# A Nanobody against a DUF507 Domain-Containing Protein: Changes at the Interface

## The starting design and how it sits

The target is a DUF507 domain-containing protein from an unclassified member of candidate division Zixibacteria. The binder is a nanobody, numbered sequentially along the chain shown. No binding has been measured here: every structure, contact and outcome below is computed.

Target sequence: MQRFVNYFDYLEEEIKLKKLQRIADVLCFLIVRKKLSIPEAEEKIQEARREAQEIVPDQMETFDLIYTNRFRRLIDQYLKRPPSPK

Starting nanobody sequence: QVKLEESGGGLVQAGGSLRLSCAASERTINDYAMAWFRQAPGAEREFVAVISLLGIVTYYADSVKGRFTISRDNAKVTVYLQMNNLKREDTAVYFCAVYVGTGGNLGEEAFAYWGQGTQVTVSS

This is the structural model for those sequences.
Amino acid sequence: MQRFVNYFDYLEEEIKLKKLQRIADVLCFLIVRKKLSIPEAEEKIQEARREAQEIVPDQMETFDLIYTNRFRRLIDQYLKRPPSPK
Amino acid sequence: QVKLEESGGGLVQAGGSLRLSCAASERTINDYAMAWFRQAPGAEREFVAVISLLGIVTYYADSVKGRFTISRDNAKVTVYLQMNNLKREDTAVYFCAVYVGTGGNLGEEAFAYWGQGTQVTVSS
Repeated sequence: MQRFVNYFDYLEEEIKLKKLQRIADVLCFLIVRKKLSIPEAEEKIQEARREAQEIVPDQMETFDLIYTNRFRRLIDQYLKRPPSPK
Repeated sequence: QVKLEESGGGLVQAGGSLRLSCAASERTINDYAMAWFRQAPGAEREFVAVISLLGIVTYYADSVKGRFTISRDNAKVTVYLQMNNLKREDTAVYFCAVYVGTGGNLGEEAFAYWGQGTQVTVSS
């Protein structure tokens, strides 16, 4: 059975999702550019989580599953990258 | 249409301080990350600092880290750049812009609504 969501509820959720994406984009940029040490990257993740808490306090589990895992993967890829085998 | 207006530039001696302001015409700007860029004569525009929507996440170019502080006051729809211990290489036109991109791209093309810029000149 399909749940009905009125237009204003949908629009509010879309605005929140866009805000989270904008926070995430800043952090993703910092990690990809290799401008942060690993401790600095962890600190920025906590800053981003605090900002997300202000926007979606009731959806932090979802934020962690989607965005925090993405940030950790980027840290592994860009900041912890092992030397290429020859 | 959204307009950004920079102010607070001027002539300052090396070691001095200035505070730049970027006032936005629309409150919707409070929902976006904002950045400062600068351009010296004959150079490409370069990133200076970025601030998240609520001001909690910030980042600085290495050349200004520890000397410049980006902040925002969303009640005034204004972003600031506090510039301390200014050096001759900080001489440039400073621009603010709104992040409108997606997917972690923070290159110049991901920013829009560029202000007209404010001149900062640092003398010896």

The nanobody lies mainly across helices of the target, with all three of its loops in use. In CDR1, Asp31 forms a salt bridge with the target's Lys19, and Tyr32 packs on the target's Arg22. CDR2 carries the broadest contact. Its Leu53, Leu54, Ile56 and Val57 run along a stretch of the target from Glu47 to Glu54, while Tyr59 covers the target's Leu30, Lys35 and Leu36. In CDR3, Tyr99 packs on the target's Asp25 and Leu106 on its Phe29. The site is therefore mixed, with greasy patches set among many charged side chains. Each design below is made from, and compared with, the current lead, which at first is this starting nanobody.

## L54H

Leu54 sits in CDR2, where its backbone hydrogen-bonds to the target's Glu51 and its side chain packs on Glu51 and Glu54. The change puts a polar, ring-bearing histidine in its place.

The L54H variant, set against the current lead, is predicted to be a weaker binder of the target. The lead stays as it was. The model gives no reliable placement for His54, so the contacts do not explain the loss.

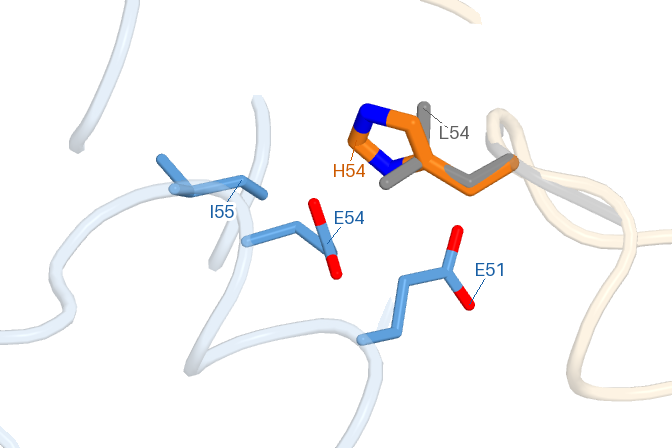
Close-up of L54H, with the old side chain in gray, the new one in orange and the target's Glu51, Glu54 and Ile55 in blue. Here and below, any dashes link polar atoms that lie close in one sampled model; the text follows the consensus of the predictions, so the two can differ.

## S52G/Y59H/L106S

Three changes come together. In CDR2, Ser52 hydrogen-bonds to the target's Glu51 and becomes glycine, while Tyr59, packed on Leu30, Lys35 and Leu36, becomes histidine. In CDR3, Leu106, packed on the target's Phe29, becomes serine.

For the S52G/Y59H/L106S variant, the predicted binding affinity improves by a large margin, and this design becomes the current lead. Gly52 hardly meets Glu51, His59 packs on the target's Leu30, Leu36 and Lys44, and Ser106 packs on Val32 and Arg33. Nearby, the binder's Ala33 now reaches Val26, Phe47 reaches Arg33 and Leu53 reaches Ile23. The gain may reflect this wider fit, but the design does not show which change earns it.

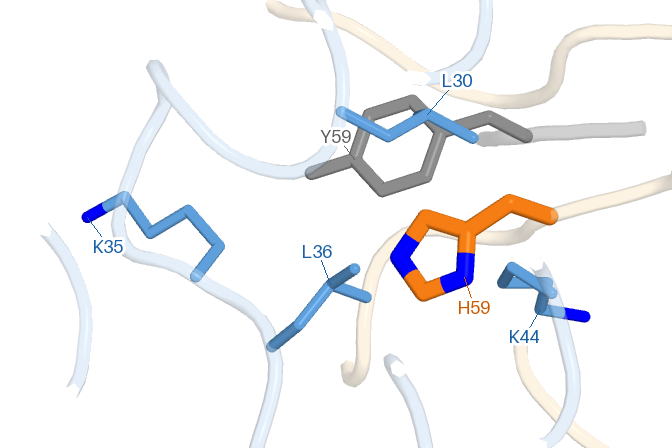
Close-up of Y59H, with the target's Leu30, Lys35, Leu36 and Lys44.

## L53W/I56F/H59Y

All three changes fall in CDR2. Leu53 packs on the target's Lys19, Arg22 and Ile23, and Ile56 packs on Glu47, Arg50 and Glu51, with a backbone hydrogen bond to Glu51. They become tryptophan and phenylalanine. His59, on Leu30, Leu36 and Lys44, returns to tyrosine.

In terms of predicted binding, L53W/I56F/H59Y is a large step backward from the current lead, which is kept. The new side chains have no dependable position in the model. Three larger aromatic rings may be too much bulk for this loop, though no single one can be blamed.

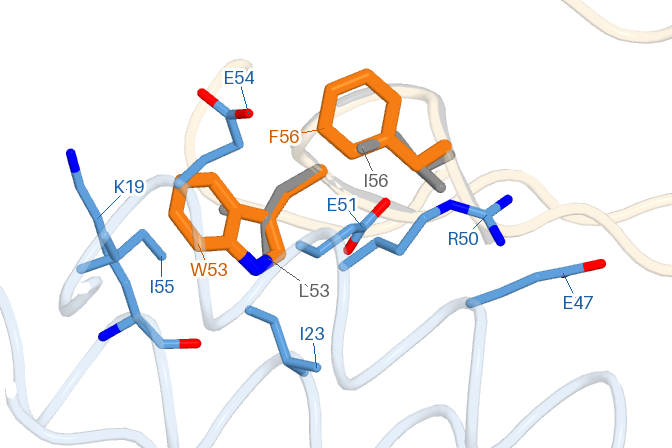
Close-up of L53W and I56F, the variant laid onto the earlier design's pose, with the target's Lys19, Ile23, Glu47, Arg50, Glu51, Glu54 and Ile55.

## Y32H/L53Y/V57I

In CDR1, Tyr32 packs on and hydrogen-bonds to the target's Arg22; it becomes histidine. In CDR2, Leu53, on Lys19, Arg22 and Ile23, becomes tyrosine. Val57, which packs on Glu47, Ala48 and Glu51 and hydrogen-bonds to Glu51 through its backbone, becomes isoleucine.

With Y32H/L53Y/V57I installed, the nanobody is expected to prove a far inferior binder, and the lead does not change. The model settles on no trustworthy pose for the three new residues, so neither a cause nor a culprit can be read from the contacts.

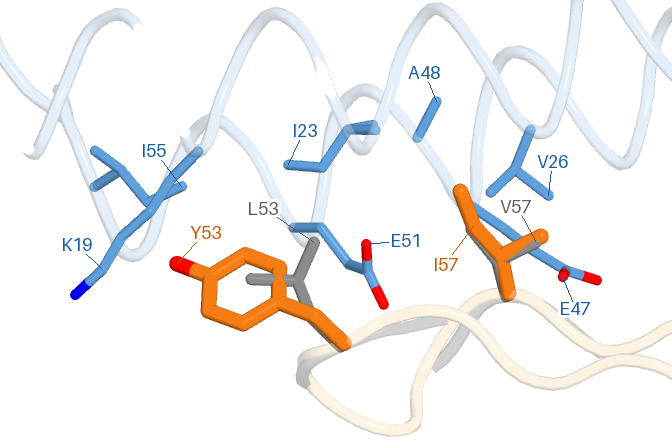
Close-up of V57I and L53Y, with the target's Lys19, Ile23, Val26, Glu47, Ala48, Glu51 and Ile55.

## G52S

This single change puts serine back at position 52 in CDR2, where the lead's glycine makes only slight contact with the target's Glu51.

Benchmarked against the current lead, the G52S variant is predicted to rank lower for binding, so glycine is retained. Ser52 does regain its hydrogen bond to Glu51, and Phe47 now packs on the target's Phe29. However, the backbone hydrogen bonds from Gly55 and Ile56 to Glu51 disappear, as does Ala33's contact with Val26. One side-chain hydrogen bond probably does not repay those losses.

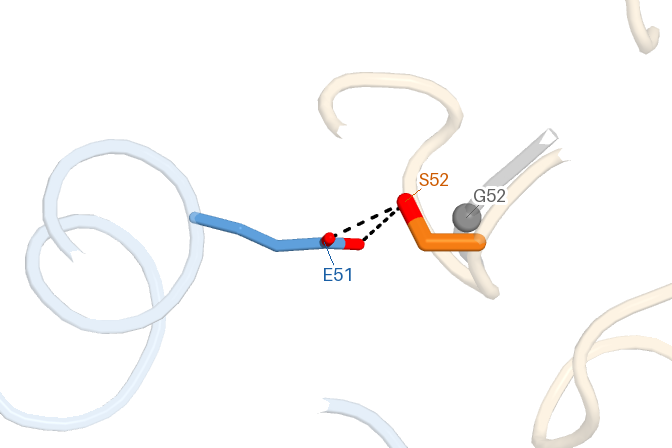
Close-up of G52S, with the target's Glu51.

## I56F/H59Y/N105D

Ile56 again becomes phenylalanine and His59 again becomes tyrosine, this time with Leu53 untouched. In CDR3, Asn105, which only grazes the target's Phe29 and Val32, becomes a negatively charged aspartate.

The I56F/H59Y/N105D variant, set against the current lead, is predicted to be a far weaker binder of the target. It is not carried forward. None of the three new side chains is placed with confidence. Since the trouble persists without tryptophan at position 53, that residue is not needed to produce a poor result, but the three changes here remain entangled.

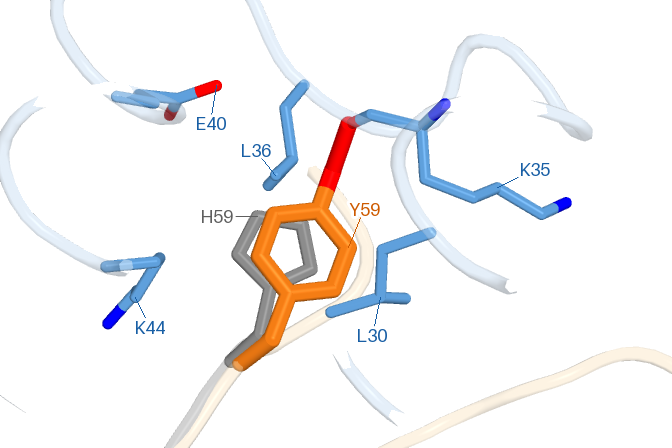
Close-up of H59Y, with the target's Leu30, Lys35, Leu36, Glu40 and Lys44.

## G101R

Gly101 lies in CDR3, at the edge of contact with the target's Asp25. Arginine brings a long side chain whose positive charge is opposite to that of Asp25.

For the G101R variant, the predicted binding affinity declines sharply, and the lead stands. Arg101 still makes only marginal contact with Asp25 and forms no salt bridge. Elsewhere, Phe47 and Ser106 lose the target's Arg33, and Ala110 loses Phe29. The added bulk likely disturbs neighboring contacts without winning the charge pairing that might have paid for it.

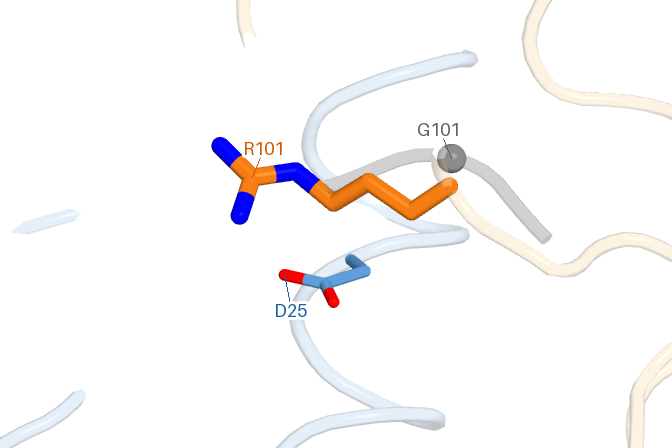
Close-up of G101R, with the target's Asp25.

## V57Y/G101Y/G104W

Val57 in CDR2 packs on the target's Glu47, Ala48 and Glu51 and holds Glu51 through its backbone. It becomes tyrosine. In CDR3, Gly101 and Gly104, which lightly touch Asp25 and Val32 respectively, become tyrosine and tryptophan.

In terms of predicted binding, V57Y/G101Y/G104W is a large step backward from the current lead, which remains in place. The model cannot place the new rings reliably. Crowding is a plausible cause, as each change swaps a small residue for a large one, but their shares cannot be separated.

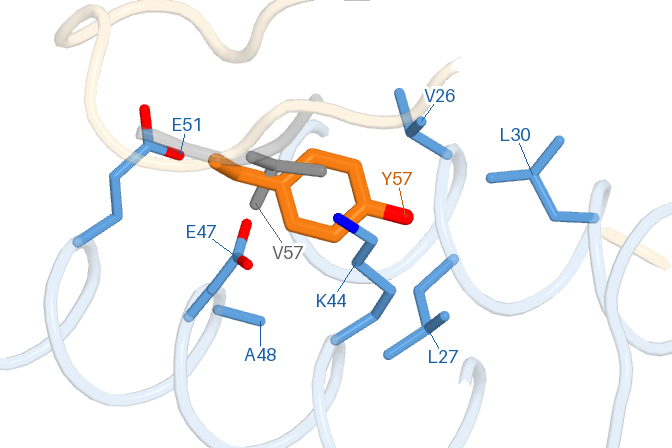
Close-up of V57Y, with the target's Val26, Leu27, Leu30, Lys44, Glu47, Ala48 and Glu51.

## G52Y/Y99I/S106I

Gly52, beside the target's Glu51, becomes tyrosine. In CDR3, Tyr99 packs on Asp25, Val26 and Phe29, and its side chain hydrogen-bonds to the backbone of Asp25; it becomes isoleucine. Ser106, on Val32 and Arg33, also becomes isoleucine.

With G52Y/Y99I/S106I installed, the nanobody is expected to prove a far inferior binder, and the lead is unchanged. Tyr52 gains contacts with the target's Ile23, Val26, Ala48 and Glu51, but the whole pose shifts. Ile99 and Ile106 now make only slight contact, and the backbone hydrogen bond from Gly55 to Glu51 is gone. The new contacts at position 52 probably come at the expense of the rest of the interface.

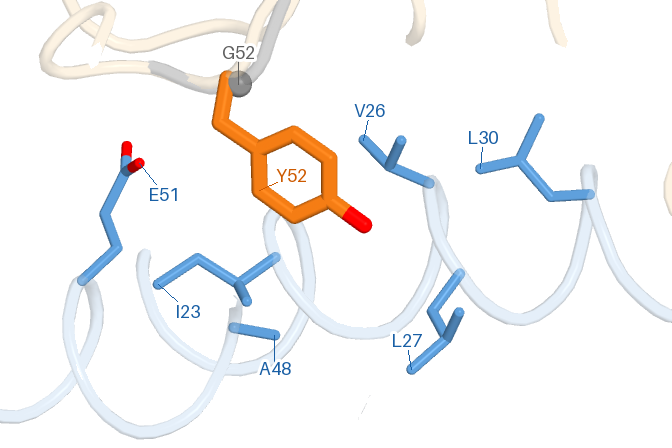
Close-up of G52Y, with the target's Ile23, Val26, Leu27, Leu30, Ala48 and Glu51.

## S106W

Ser106 in CDR3 packs on the target's Val32 and Arg33. The change replaces this small polar residue with tryptophan, the largest aromatic one.

Benchmarked against the current lead, the S106W variant is predicted to rank higher for binding, and it becomes the new lead. Trp106 packs on the target's Asp25, Cys28, Phe29, Val32 and Leu74 and hydrogen-bonds to Asp25. Tyr99 loses its hydrogen bond to the backbone of Asp25. The likely reason for the gain is that a broad aromatic surface covers a greasy patch that serine left largely open.

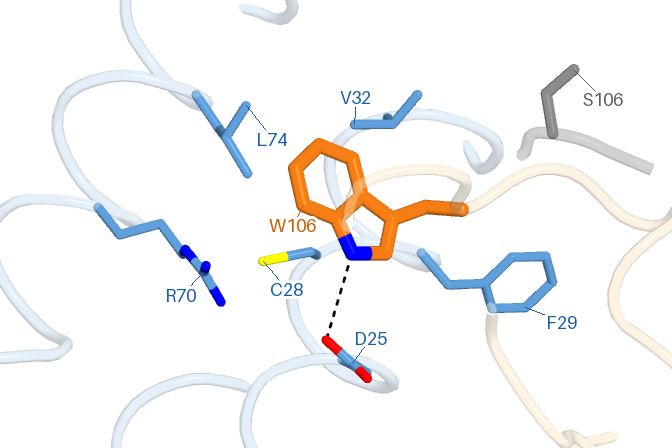
Close-up of S106W, the old binder laid onto the new pose, with the target's Asp25, Cys28, Phe29, Val32, Arg70 and Leu74.

## L54H on the tryptophan lead

The first change returns in a new setting. Leu54 now packs on the target's Glu51, Glu54 and Ile55 and keeps its backbone hydrogen bond to Glu51.

The L54H variant, set against the current lead, is predicted to be a far weaker binder of the target, so leucine stays. Here His54 is placed clearly, and it keeps every one of those contacts. The contact list therefore does not explain the loss; one possibility is that a polar ring is less at ease than leucine against Ile55.

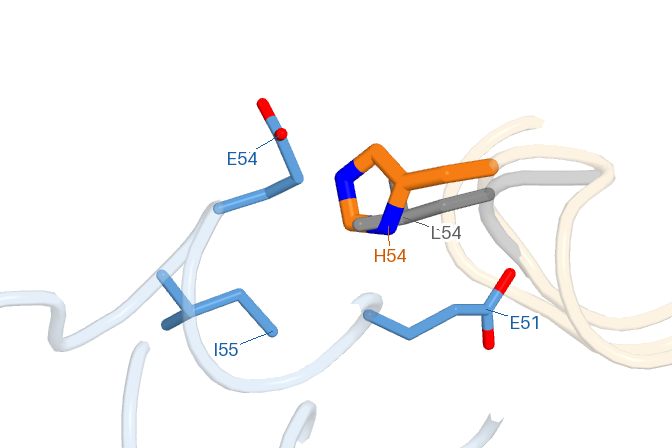
Close-up of L54H in the later lead, with the target's Glu51, Glu54 and Ile55.

## Y32F

Tyr32 in CDR1 packs on the target's Arg22 and hydrogen-bonds to it. Phenylalanine keeps the ring but lacks the hydroxyl group.

For the Y32F variant, the predicted binding affinity holds steady, and the lead keeps its tyrosine. Phe32 still packs on Arg22, without the hydrogen bond. The ring's packing appears to matter more here than the hydroxyl.

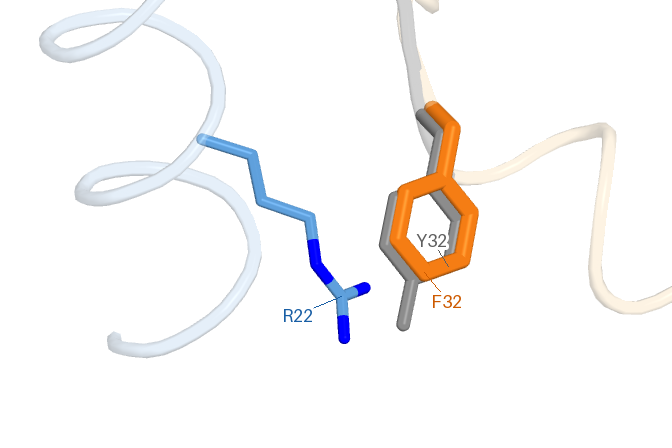
Close-up of Y32F, with the target's Arg22.

## D31Q

Asp31 in CDR1 forms a salt bridge with the target's Lys19, and its backbone hydrogen-bonds to Arg22. Glutamine is polar but uncharged.

In terms of predicted binding, D31Q is neither a gain nor a loss relative to the current lead, which retains aspartate. Gln31 packs on Lys19 and keeps the backbone hydrogen bond to Arg22. These remaining contacts may make up for the lost salt bridge.

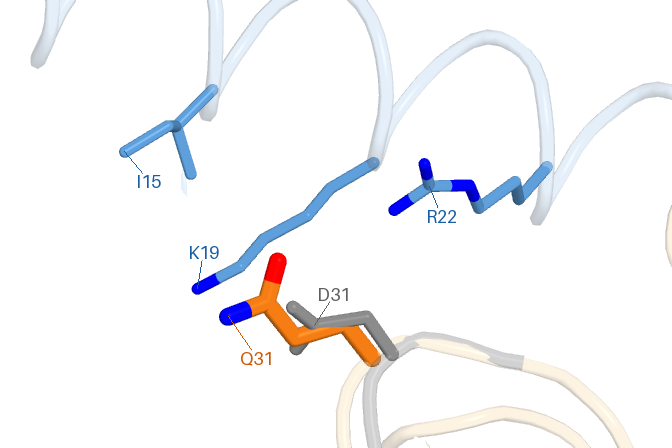
Close-up of D31Q, with the target's Ile15, Lys19 and Arg22.

## A33P/G55N/W106F

Ala33 in CDR1, on the target's Val26, becomes proline. Gly55 in CDR2, with its backbone hydrogen bond to Glu51, becomes asparagine. Trp106, spread over Asp25, Cys28, Phe29, Val32 and Leu74, becomes phenylalanine.

With A33P/G55N/W106F installed, the nanobody is expected to prove an equivalent binder, and the lead is not replaced. Pro33 packs on Arg22 and Val26, while Asn55 has no lasting contact. Phe106 keeps Asp25, Cys28, Phe29 and Val32 but loses Leu74 and the hydrogen bond. An aromatic ring at 106 may be enough, though offsetting effects among the three changes cannot be excluded.

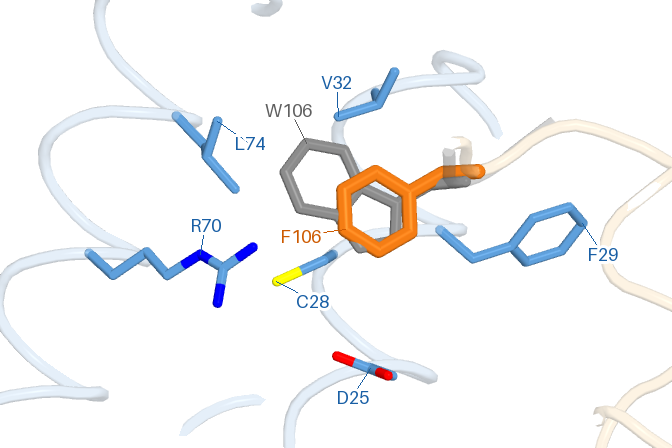
Close-up of W106F, with the target's Asp25, Cys28, Phe29, Val32, Arg70 and Leu74.

## Y32D

Tyr32, with its packing and hydrogen bond on the target's Arg22, now becomes aspartate, a smaller residue whose negative charge is opposite to that of Arg22.

Benchmarked against the current lead, the Y32D variant is predicted to rank far lower for binding, and tyrosine is kept. Asp32 does form a salt bridge with Arg22, but the ring is gone, and Tyr99 and Glu108 both lose the target's Phe29. The charge pairing probably does not replace the aromatic packing.

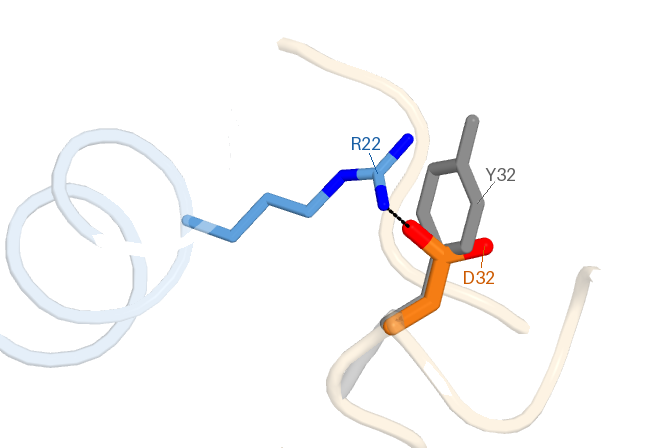
Close-up of Y32D, with the target's Arg22.

## Y99L

Tyr99 in CDR3 packs on the target's Asp25, Val26 and Phe29. Leucine is smaller, has no ring and is wholly nonpolar.

The Y99L variant, set against the current lead, is predicted to be a stronger binder of the target, and it becomes the lead. Leu99 keeps Asp25 and Val26 but gives up Phe29. Around it, Val50 packs on Val26, and Leu53 packs on Arg22 and regains its backbone hydrogen bond to Glu51. A compact greasy side chain seems to suit Val26 while letting CDR2 settle closer.

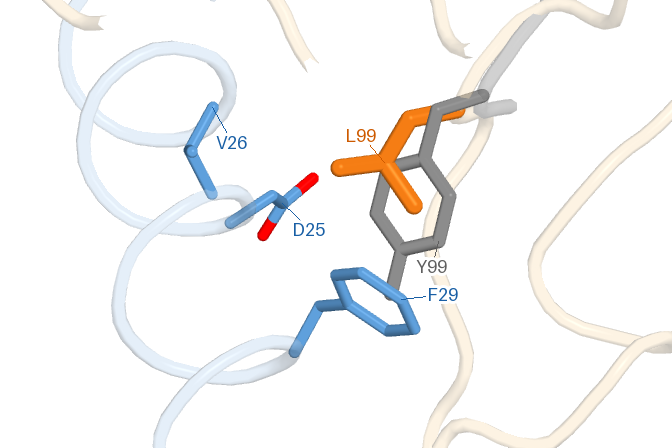
Close-up of Y99L, with the target's Asp25, Val26 and Phe29.

## The best design

The overall best is this last lead, which carries S52G, Y59H, Y99L and L106W relative to the start. It is predicted to bind far better than the starting nanobody, with a confidently modelled interface.

Final nanobody sequence: QVKLEESGGGLVQAGGSLRLSCAASERTINDYAMAWFRQAPGAEREFVAVIGLLGIVTHYADSVKGRFTISRDNAKVTVYLQMNNLKREDTAVYFCAVLVGTGGNWGEEAFAYWGQGTQVTVSS

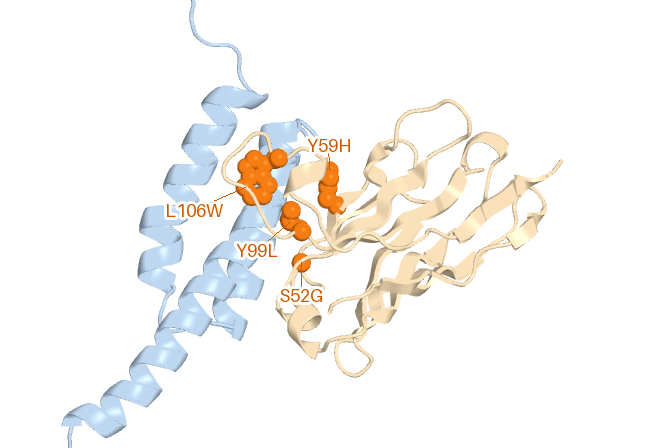
The whole final complex, with the target in pale blue, the binder in pale orange and the side chains that differ from the start as orange spheres.

## What this target wants from a binder

The predictions favor a nanobody that fits closely along the target's Glu47 to Ile55 stretch and places greasy side chains around Val26 and Phe29. In CDR2, leucine at 54 is the clearest requirement, since histidine loses in both settings. Glycine at 52 is favored over serine, apparently because it preserves the backbone hydrogen bonds to Glu51. Leu53, Ile56 and Val57 are best left alone: larger replacements appear only in poor designs, though never singly. Histidine at 59 belongs to the best design, but its own share is unproven.

In CDR1, position 32 wants an aromatic ring on the target's Arg22. Tyrosine and phenylalanine serve equally, aspartate does not, and histidine was tried only in company. Position 31 tolerates either aspartate or glutamine near Lys19.

In CDR3, position 106 favors a large aromatic residue over serine on the patch formed by Cys28, Phe29 and Val32. Leucine is favored over tyrosine at 99; isoleucine there appeared only in a poor combination. Arginine at 101 should be avoided, and bulk there is doubtful in general. Across the site, a new hydrogen bond or salt bridge is a poor bargain when it costs the close packing around it.